# Antibody Fv swaps against an Oligella DUF4298 protein

The target is a DUF4298 domain-containing protein from Oligella, and the sequence used may be a single domain of it.

Target sequence: MEQQFKHIKQMEHILNQMNELMETLRTTHAQWAEVQADYDALVSYYGSAQWHADNEAYDRGELPKDLPCGVLSEDAVFNLIAEQQAVAVEFVKLGAEILSK

Starting Fv: VH: EVQLQESGPSLVKPSQTLSLTCSVTGDSITSAIWSWIRKFPGNKLEYMGYITYSGLSVYHPSLKSRISITRDTSKNQYYLQLNSVTTEDTATYYCARLPLKYWGQGTSVTVSS VL: DIVLTQSPATLSVTPGDSVSLSCRASQSVGNWLHWYQQKSHESPRLLIKYASVLESGIPSRFSGSGSGTDFTLSINSVETEDFGMYFCQQLQEMPLTFGGGTKLEIK

Structure prediction before any mutation:
């Protein structure tokens, strides 16, 4: 009896996985859209006069020793810019594939 | 210190696939963003695309139907594959780390019958 | 794509002359502009980053200025080692683009 209806259980599992994924994507998309103003502020800081001044202070040993300062590296923020673009391209590609079925 | 070195064929026939390797030392390719740039005869530079530290690739729109940038983290190498080449793909090809301080020495590729 | 237009295409000078090279962008790139030198058979060498910041190890006779759409690379008292190609590159948006270059050559 269970064997003849195994396909229903399998399809129900797929449905549940898809519903959970859609909720996660909806939530993450909202968070991603919401953070864009902060992202813009980060990008504006990177390479600015203030960013260069903070780098000089780092080089002189003037920053608190326990202050996380990865944002002062020459490539950390630029790498984030590049990664965001790459992720956006992947979403466009998947969206196009889904909509063209 | 980060060093990049291109390798691959110097001559490729039209319609074939150009395949190049960039070998990276002094840094892990999973810690940065890596790119391919080419210089045409006449000194015009074109940014071809990049691969991120997470393994995602982005390409110049004019190339996106023909280009693939991939990597092998175990060899600390990343690759360029350019399909269906023509004589207009004749150029010196560079690998470089974003935001483009570190460049390889370049490899000259001629596309000719 | 952001187009960068460099002028002049060629600049012929005698060692000791001071020169300025122009780069104009088709839209604002803020200060997201780098300058490179490339000599024959060599890879590009970063000279100036963020329009005006001298890269470590680059001689102080090089300087950069400008923002937005108009940028200048200046070389005070050109030396024989300075001859070669110079190009600008914008990092405001992808795809990254380069200027067409200025050839600095001996008169």
């Amino acid at each position: 009896m269970e064997q003849q209806f195994k396909h229903i259980k399998q399809m129900e599992h797929i449905l549940n996985q898809m519903n959970e994924l859609m909720e996660t994507l909806r939530t993450t998309h909202a968070q991603w859209a919401e953070v864009q103003a902060d992202y813009d502020a980060l990008v504006s800081y990177y390479g600015s006069a203030q960013w260069h001044a903070d780098n000089e202070a780092y080089d002189r040993g003037e920053l608190p020793k326990d202050l996380p300062c990865g944002v002062l590296s020459e490539d950390a923020v630029f790498n984030l810019i590049a990664e965001q673009q790459a992720v956006a391209v992947e979403f466009v590609k998947l969206g196009a594939e889904i909509l063209s079925k | 210190e980060v060093q990049l070195q291109e390798s691959g064929p110097s001559l490729v026939k039209p319609s074939q696939t150009l395949s190049l390797t960039c070998s990276v030392t002094g840094d892990s390719i999973t810690s940065a963003i890596w790119s391919w740039i080419r210089k045409f005869p006449g000194n015009k530079l074109e940014y071809m695309g990049y691969i991120t530290y997470s393994g995602l690739s982005v390409y110049h729109p004019s190339l996106k139907s023909r280009i693939s940038i991939t990597r092998d983290t175990s060899k600390n190498q990343y690759y360029l594959q350019l399909n269906s080449v023509t004589t207009e793909d004749t150029a010196t090809y560079y690998c470089a780390r974003l935001p483009l301080k570190y460049w390889g020495q370049g490899t000259s590729v001629t596309v000719s019958s | 794509d952001i187009v960068l237009t460099q002028s002049p295409a060629t600049l012929s000078v005698t060692p000791g002359d001071s020169v300025s090279l122009s780069c104009r962008a088709s839209q604002s790139v803020g200060n997201w502009l780098h300058w490179y030198q490339q000599k024959s058979h060599e890879s590009p060498r970063l000279l100036i980053k963020y329009a005006s910041v001298l890269e470590s190890g680059i001689p102080s006779r090089f300087s950069g200025s400008g923002s937005g759409t108009d940028f200048t690379l200046s070389i005070n008292s050109v030396e024989t080692e300075d001859f070669g190609m110079y190009f600008c590159q914008q990092l405001q948006e992808m795809p990254l683009t380069f200027g067409g270059g200025t050839k600095l050559e001996i008169k």

The site is mostly helical, running from D75 to E90 on the target and taking in V43, W51 and H52, plus loop residues Y46, G47, S48 and E74. Binder residues are labelled heavy or light and numbered sequentially along each chain, without an antibody scheme; unlabelled residues are the target's.

All structures and binding changes here are computed, and none is confirmed by measurement. Each mutant is built on and compared with the template, the best design so far.

## Heavy S54Y and light N31G/K49N

This mutant is predicted to weaken binding sharply. In the template, heavy S54 hydrogen-bonds to E83, light N31 hydrogen-bonds to the G47 backbone, and light K49 forms a salt bridge with E74. The mutant has no reliable pose. Changing three polar anchors together plausibly explains the loss, but their shares cannot be separated.

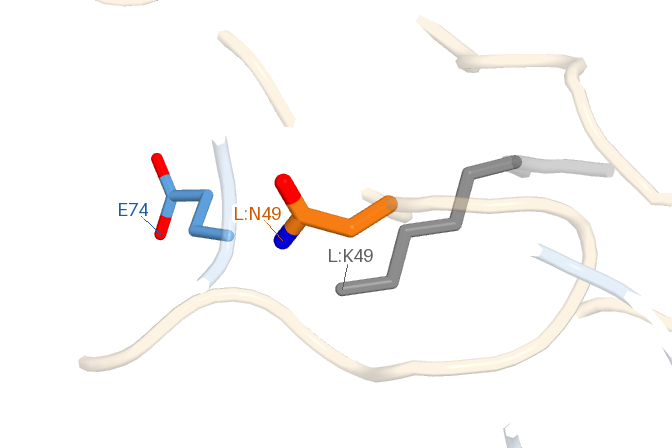
Light K49N beside E74, with the old side chain gray, the new one orange and target residues blue. Each close-up shows one of several predicted models, with close polar atoms joined by dashes; a bond that most other predictions lack is treated as absent in the text.

## Heavy A32I/Y50I/L56Y

After heavy A32I/Y50I/L56Y, the binder is expected to lose much of its affinity. Heavy A32 only grazes N79, but heavy Y50 rests on A82 and hydrogen-bonds to its backbone and to Q85, while heavy L56 covers A86, V87 and E90. No convincing complex emerges, perhaps through lost hydrogen bonds, added bulk or both.

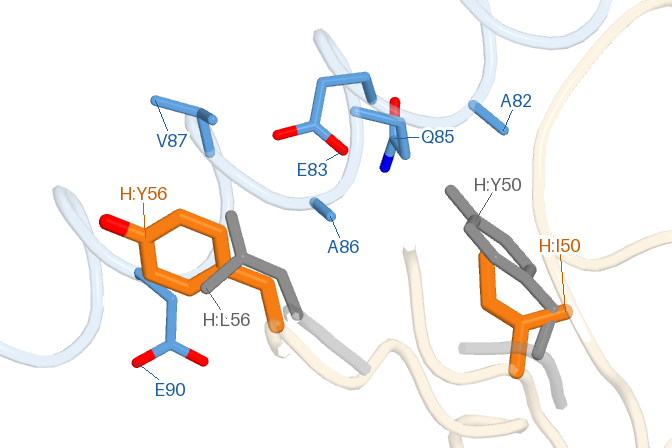
Heavy L56Y/Y50I with A82, E83, Q85, A86, V87 and E90.

## Heavy L56N

Following heavy L56N, the modelled complex shows severely impaired binding. Leucine lies against A86, V87 and E90, whereas the asparagine mutant cannot be placed with confidence. The two side chains are similar in size, which suggests that this patch needs a nonpolar partner.

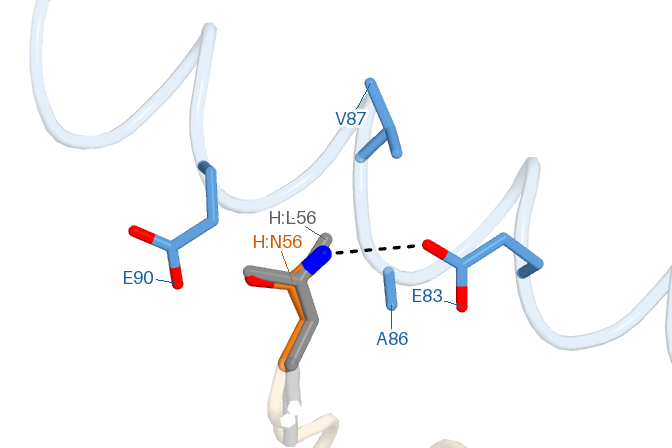
Heavy L56N with E83, A86, V87 and E90.

## Heavy Y50S

The predicted outcome for heavy Y50S is a loss against the template. Serine keeps none of tyrosine's contacts with A82 and Q85, probably because it is too short. Heavy T52 and light M94 pick up A82, and light L96 reaches F78, but heavy L56 loses E90.

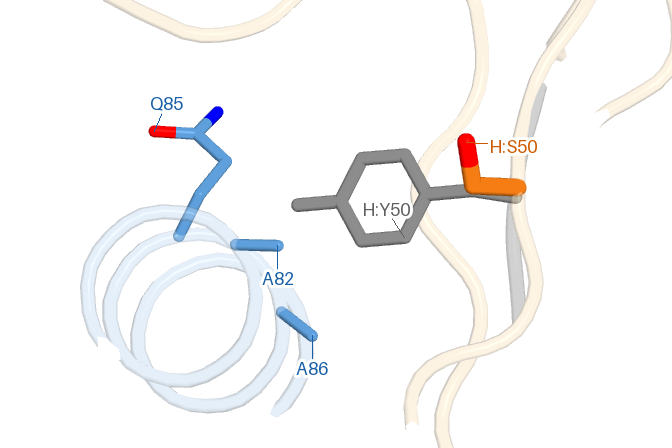
Heavy Y50S with A82, Q85 and A86.

## Light M94Y

The light M94Y mutant's engagement with the target likely remains steady. Methionine touches F78 and Q85, and tyrosine keeps only Q85, so this contact with F78 seems dispensable. The swap is not carried forward.

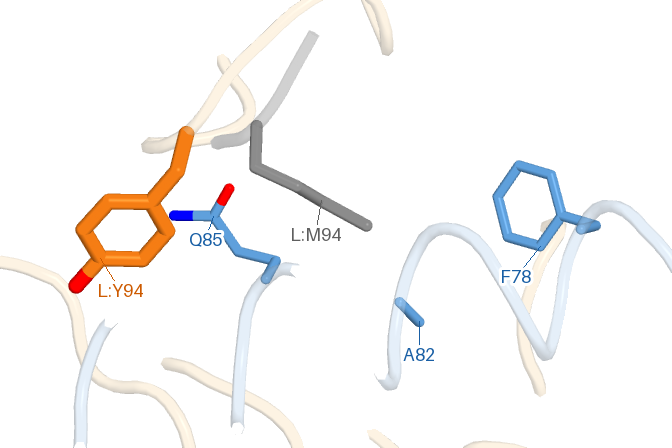
Light M94Y with F78, A82 and Q85.

## Heavy Y50D

The computed verdict on heavy Y50D is a large loss, with no dependable pose. Like serine, aspartate lacks the ring that covers A82. It also brings negative charge toward an acidic helix, which may be why it fares worse.

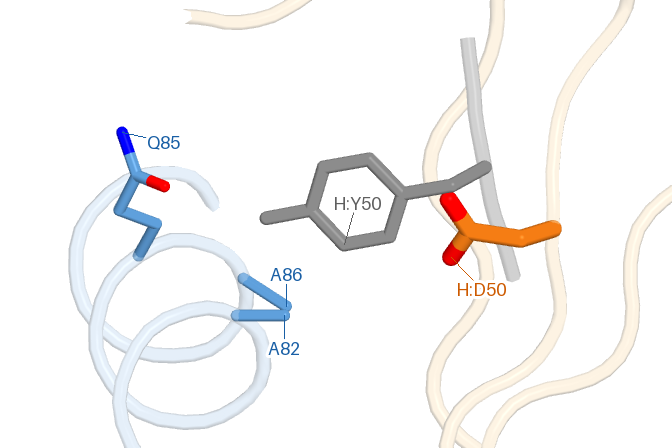
Heavy Y50D with A82, Q85 and A86.

## Light L91F

Light L91F is predicted to improve binding and becomes the template. Both side chains contact F78, but phenylalanine offers an aromatic face that may fit it better. Light W32 trades F78 for V43 and I81, the heavy S31 backbone gains a hydrogen bond to N79, and light E55 no longer sits near the like-charged E74. These shifts may contribute too.

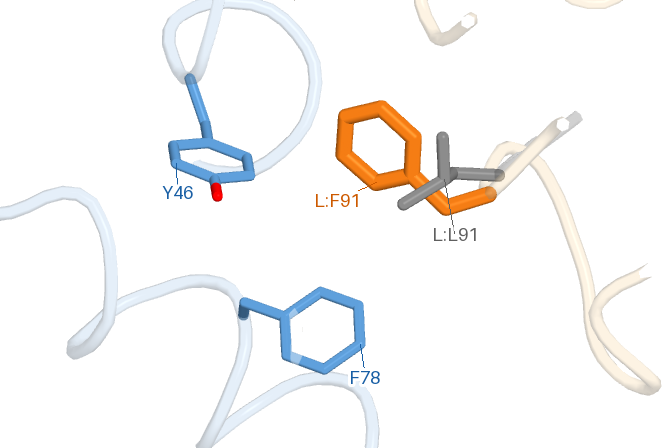
Light L91F with Y46 and F78.

## Heavy I33V/L56S and light Q92E

With these swaps, the binder is expected to lose affinity relative to the template. Heavy V33 keeps N79 and A82 but drops F78, and light position 92 makes no lasting contact as either residue. Heavy S56 merely brushes A86, giving up leucine's cover of A86, V87 and E90. That echoes heavy L56N, though no swap is isolated here.

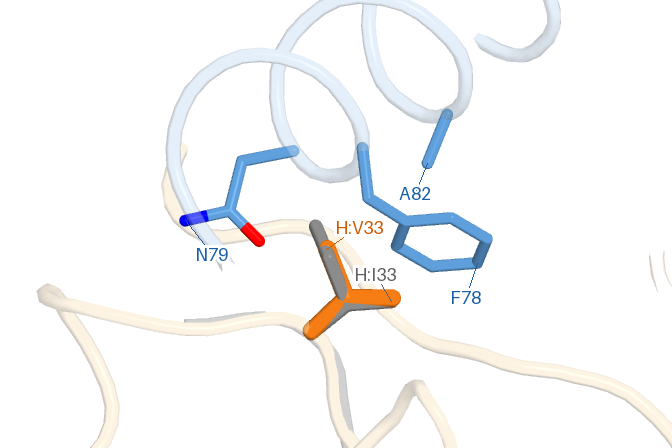
Heavy I33V with F78, N79 and A82.

## Heavy T52D

Following heavy T52D, predicted binding is badly impaired. Threonine lies against E83 and hydrogen-bonds to it, while the mutant finds no credible pose. Aspartate probably replaces a hydrogen-bond donor with a charge that E83 repels.

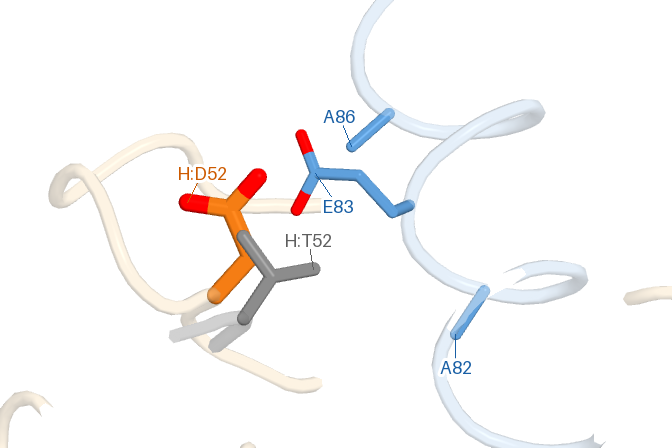
Heavy T52D with A82, E83 and A86.

## Heavy L56S and light V53T/M94L

The modelled outcome for this mutant is a large loss, without a trustworthy pose. In the template, light V53 hardly reaches H52, and light M94 touches F78 and Q85. Removing heavy L56 from its nonpolar patch is again a plausible cause, but the light swaps may share the blame.

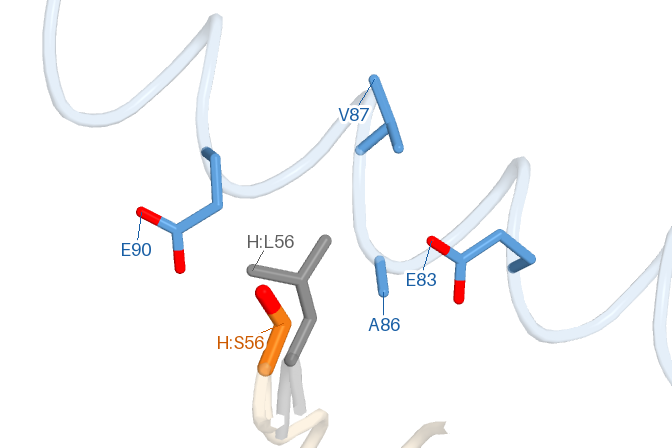
Heavy L56S with E83, A86, V87 and E90.

## Heavy I33V

With heavy I33V alone, engagement likely intensifies, and this mutant becomes the template. Valine keeps N79 and A82 and loses F78, while heavy T52 gains A82. Trimming one carbon may let the loops settle against the helix. The earlier loss with heavy I33V/L56S and light Q92E therefore probably comes from the other swaps.

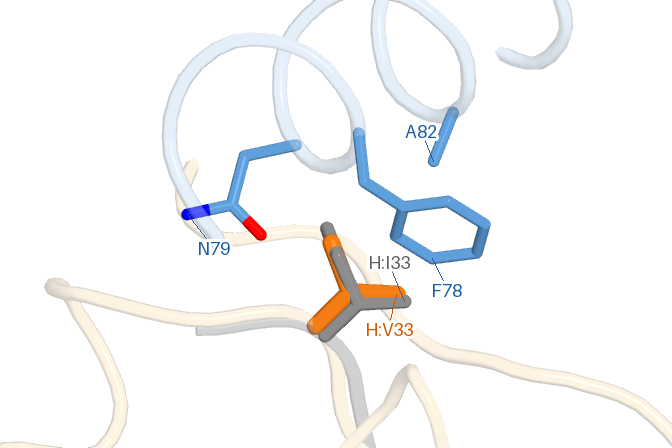
Heavy I33V with F78, N79 and A82.

## Heavy V33F

Heavy V33F draws a computed verdict of a large loss. Valine fits against N79 and A82, but phenylalanine yields no reliable complex. Since valine also outperforms isoleucine, the space here appears tight.

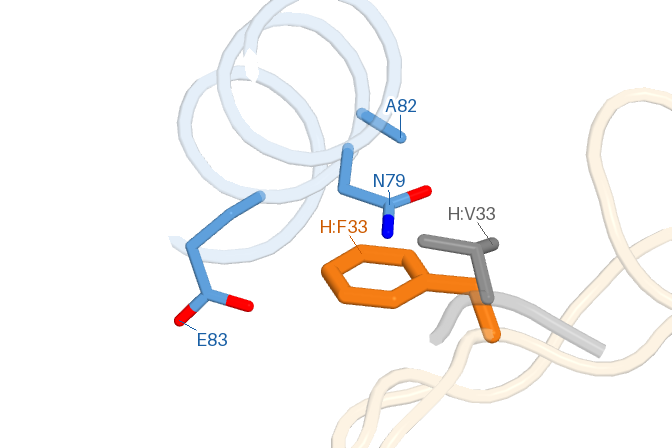
Heavy V33F with N79, A82 and E83.

## Light W32K

Light W32K is predicted to leave binding about the same. Tryptophan spans V43, Y46 and I81; lysine keeps only Y46 but hydrogen-bonds to its backbone. Heavy V33 gains F78, and light Y50 loses its hydrogen bond to Y46. The exchanges seem to cancel, and the template keeps tryptophan.

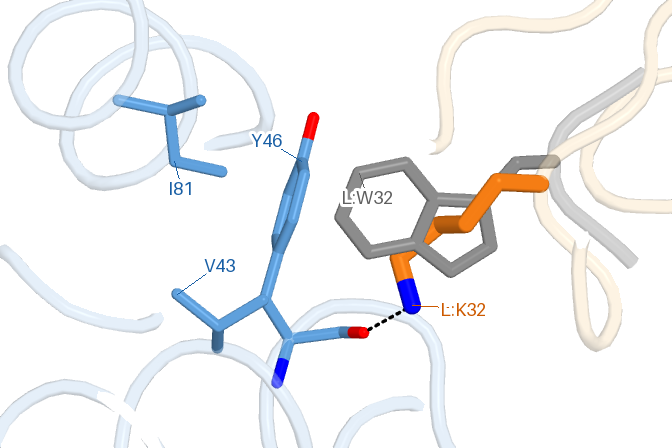
Light W32K with V43, Y46 and I81.

## Heavy K101R and light M94G/P95R

After these swaps, the binder is expected to gain affinity, and all three enter the template. Heavy K101 has no stable contact, whereas arginine forms a salt bridge with E74. Light G94 gives up methionine's packing and only skims I81 and Q85, and light position 95 has no persistent contact before or after.

Heavy V33 gains F78, heavy P99 gains D75, and light W32 hydrogen-bonds to the Y46 backbone, while heavy Y50 loses both hydrogen bonds. The salt bridge is an attractive explanation, but no single swap can be credited.

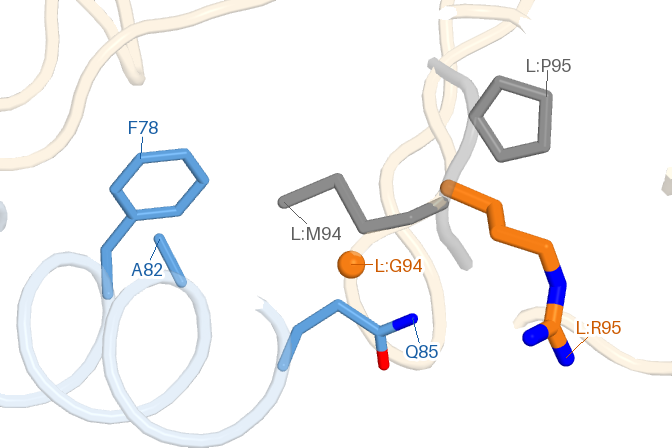
Light M94G/P95R with F78, A82 and Q85.

## Heavy L98R and light W32K/G94L

Following these swaps, the modelled complex shows greatly impaired binding. Heavy R98 still touches F78, light K32 keeps Y46 but loses V43 and I81, and light L94 adds packing on F78, I81, A82 and Q85. Meanwhile heavy P99 loses D75 and F78, and heavy V58 loses Q85. Light W32K alone is neutral on an earlier template, so charge or crowding around F78 is the likelier, though unproven, cause.

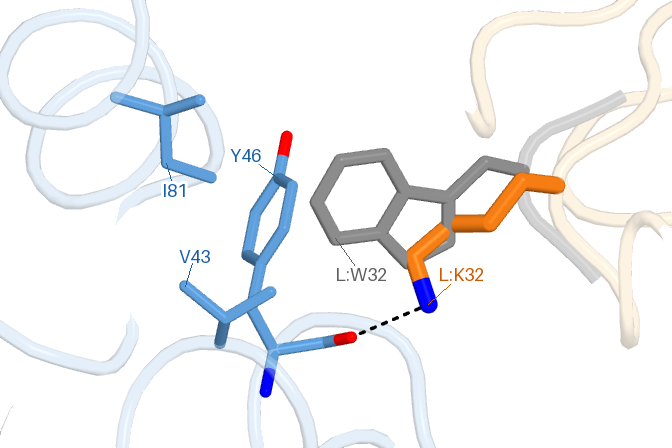
Light W32K with V43, Y46 and I81.

## Heavy T52H

The predicted outcome for heavy T52H is a large loss. Threonine sits against A82 and hydrogen-bonds to E83, and the histidine mutant has no well-defined pose. Histidine can donate a hydrogen bond, so its size or shape is probably the problem.

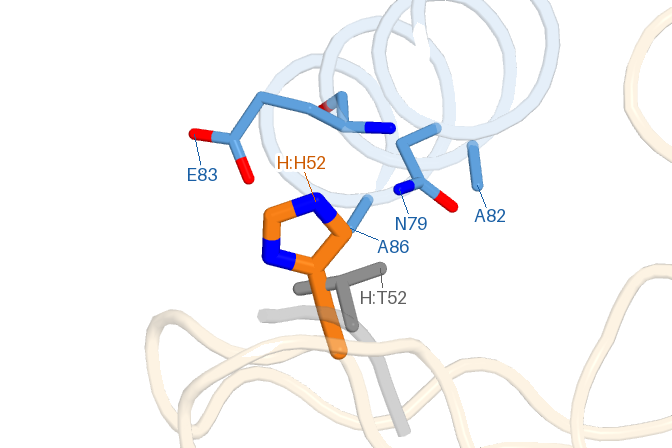
Heavy T52H with N79, A82, E83 and A86.

## The resulting design

The best design carries heavy I33V/K101R and light L91F/M94G/P95R. It is predicted to bind far better than the starting Fv, with a confidently modelled interface.

Final Fv: VH: EVQLQESGPSLVKPSQTLSLTCSVTGDSITSAVWSWIRKFPGNKLEYMGYITYSGLSVYHPSLKSRISITRDTSKNQYYLQLNSVTTEDTATYYCARLPLRYWGQGTSVTVSS VL: DIVLTQSPATLSVTPGDSVSLSCRASQSVGNWLHWYQQKSHESPRLLIKYASVLESGIPSRFSGSGSGTDFTLSINSVETEDFGMYFCQQFQEGRLTFGGGTKLEIK

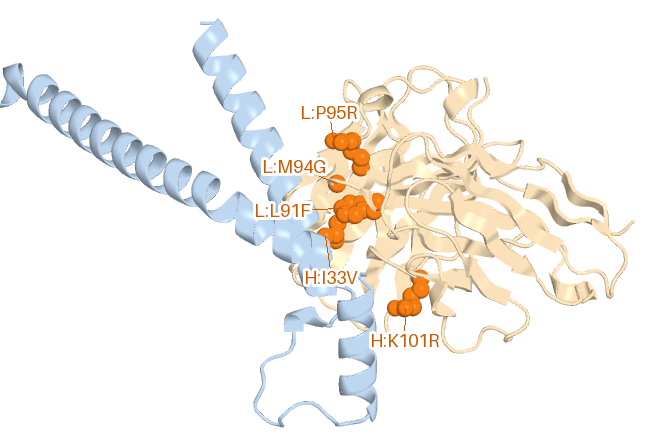
The whole final complex, with the target pale blue, the binder pale orange and side chains that differ from the start as orange spheres.

## What this target wants

The predictions favor close nonpolar packing along the helix: aromatic light F91 with heavy L98 and P99 around F78, compact heavy V33 against N79 and A82, and heavy L56 over A86 and V87. Heavy Y50 is worth keeping, apparently more for its ring on A82 than for its hydrogen bonds.

The acidic residues suit small hydroxyl donors or positive charges. Heavy T52 and S54 serve E83, heavy R97 pairs with D75, and heavy R101 and light K49 pair with E74, although only heavy position 52 is tested alone. Light N31, W32 and Y50 hold the region around Y46 and G47, with some latitude at light position 32, as there is at light 94.

The predictions disfavor aspartate at heavy 50 or 52, rings at heavy 33 or 52, serine at heavy 50, and small polar side chains at heavy 56.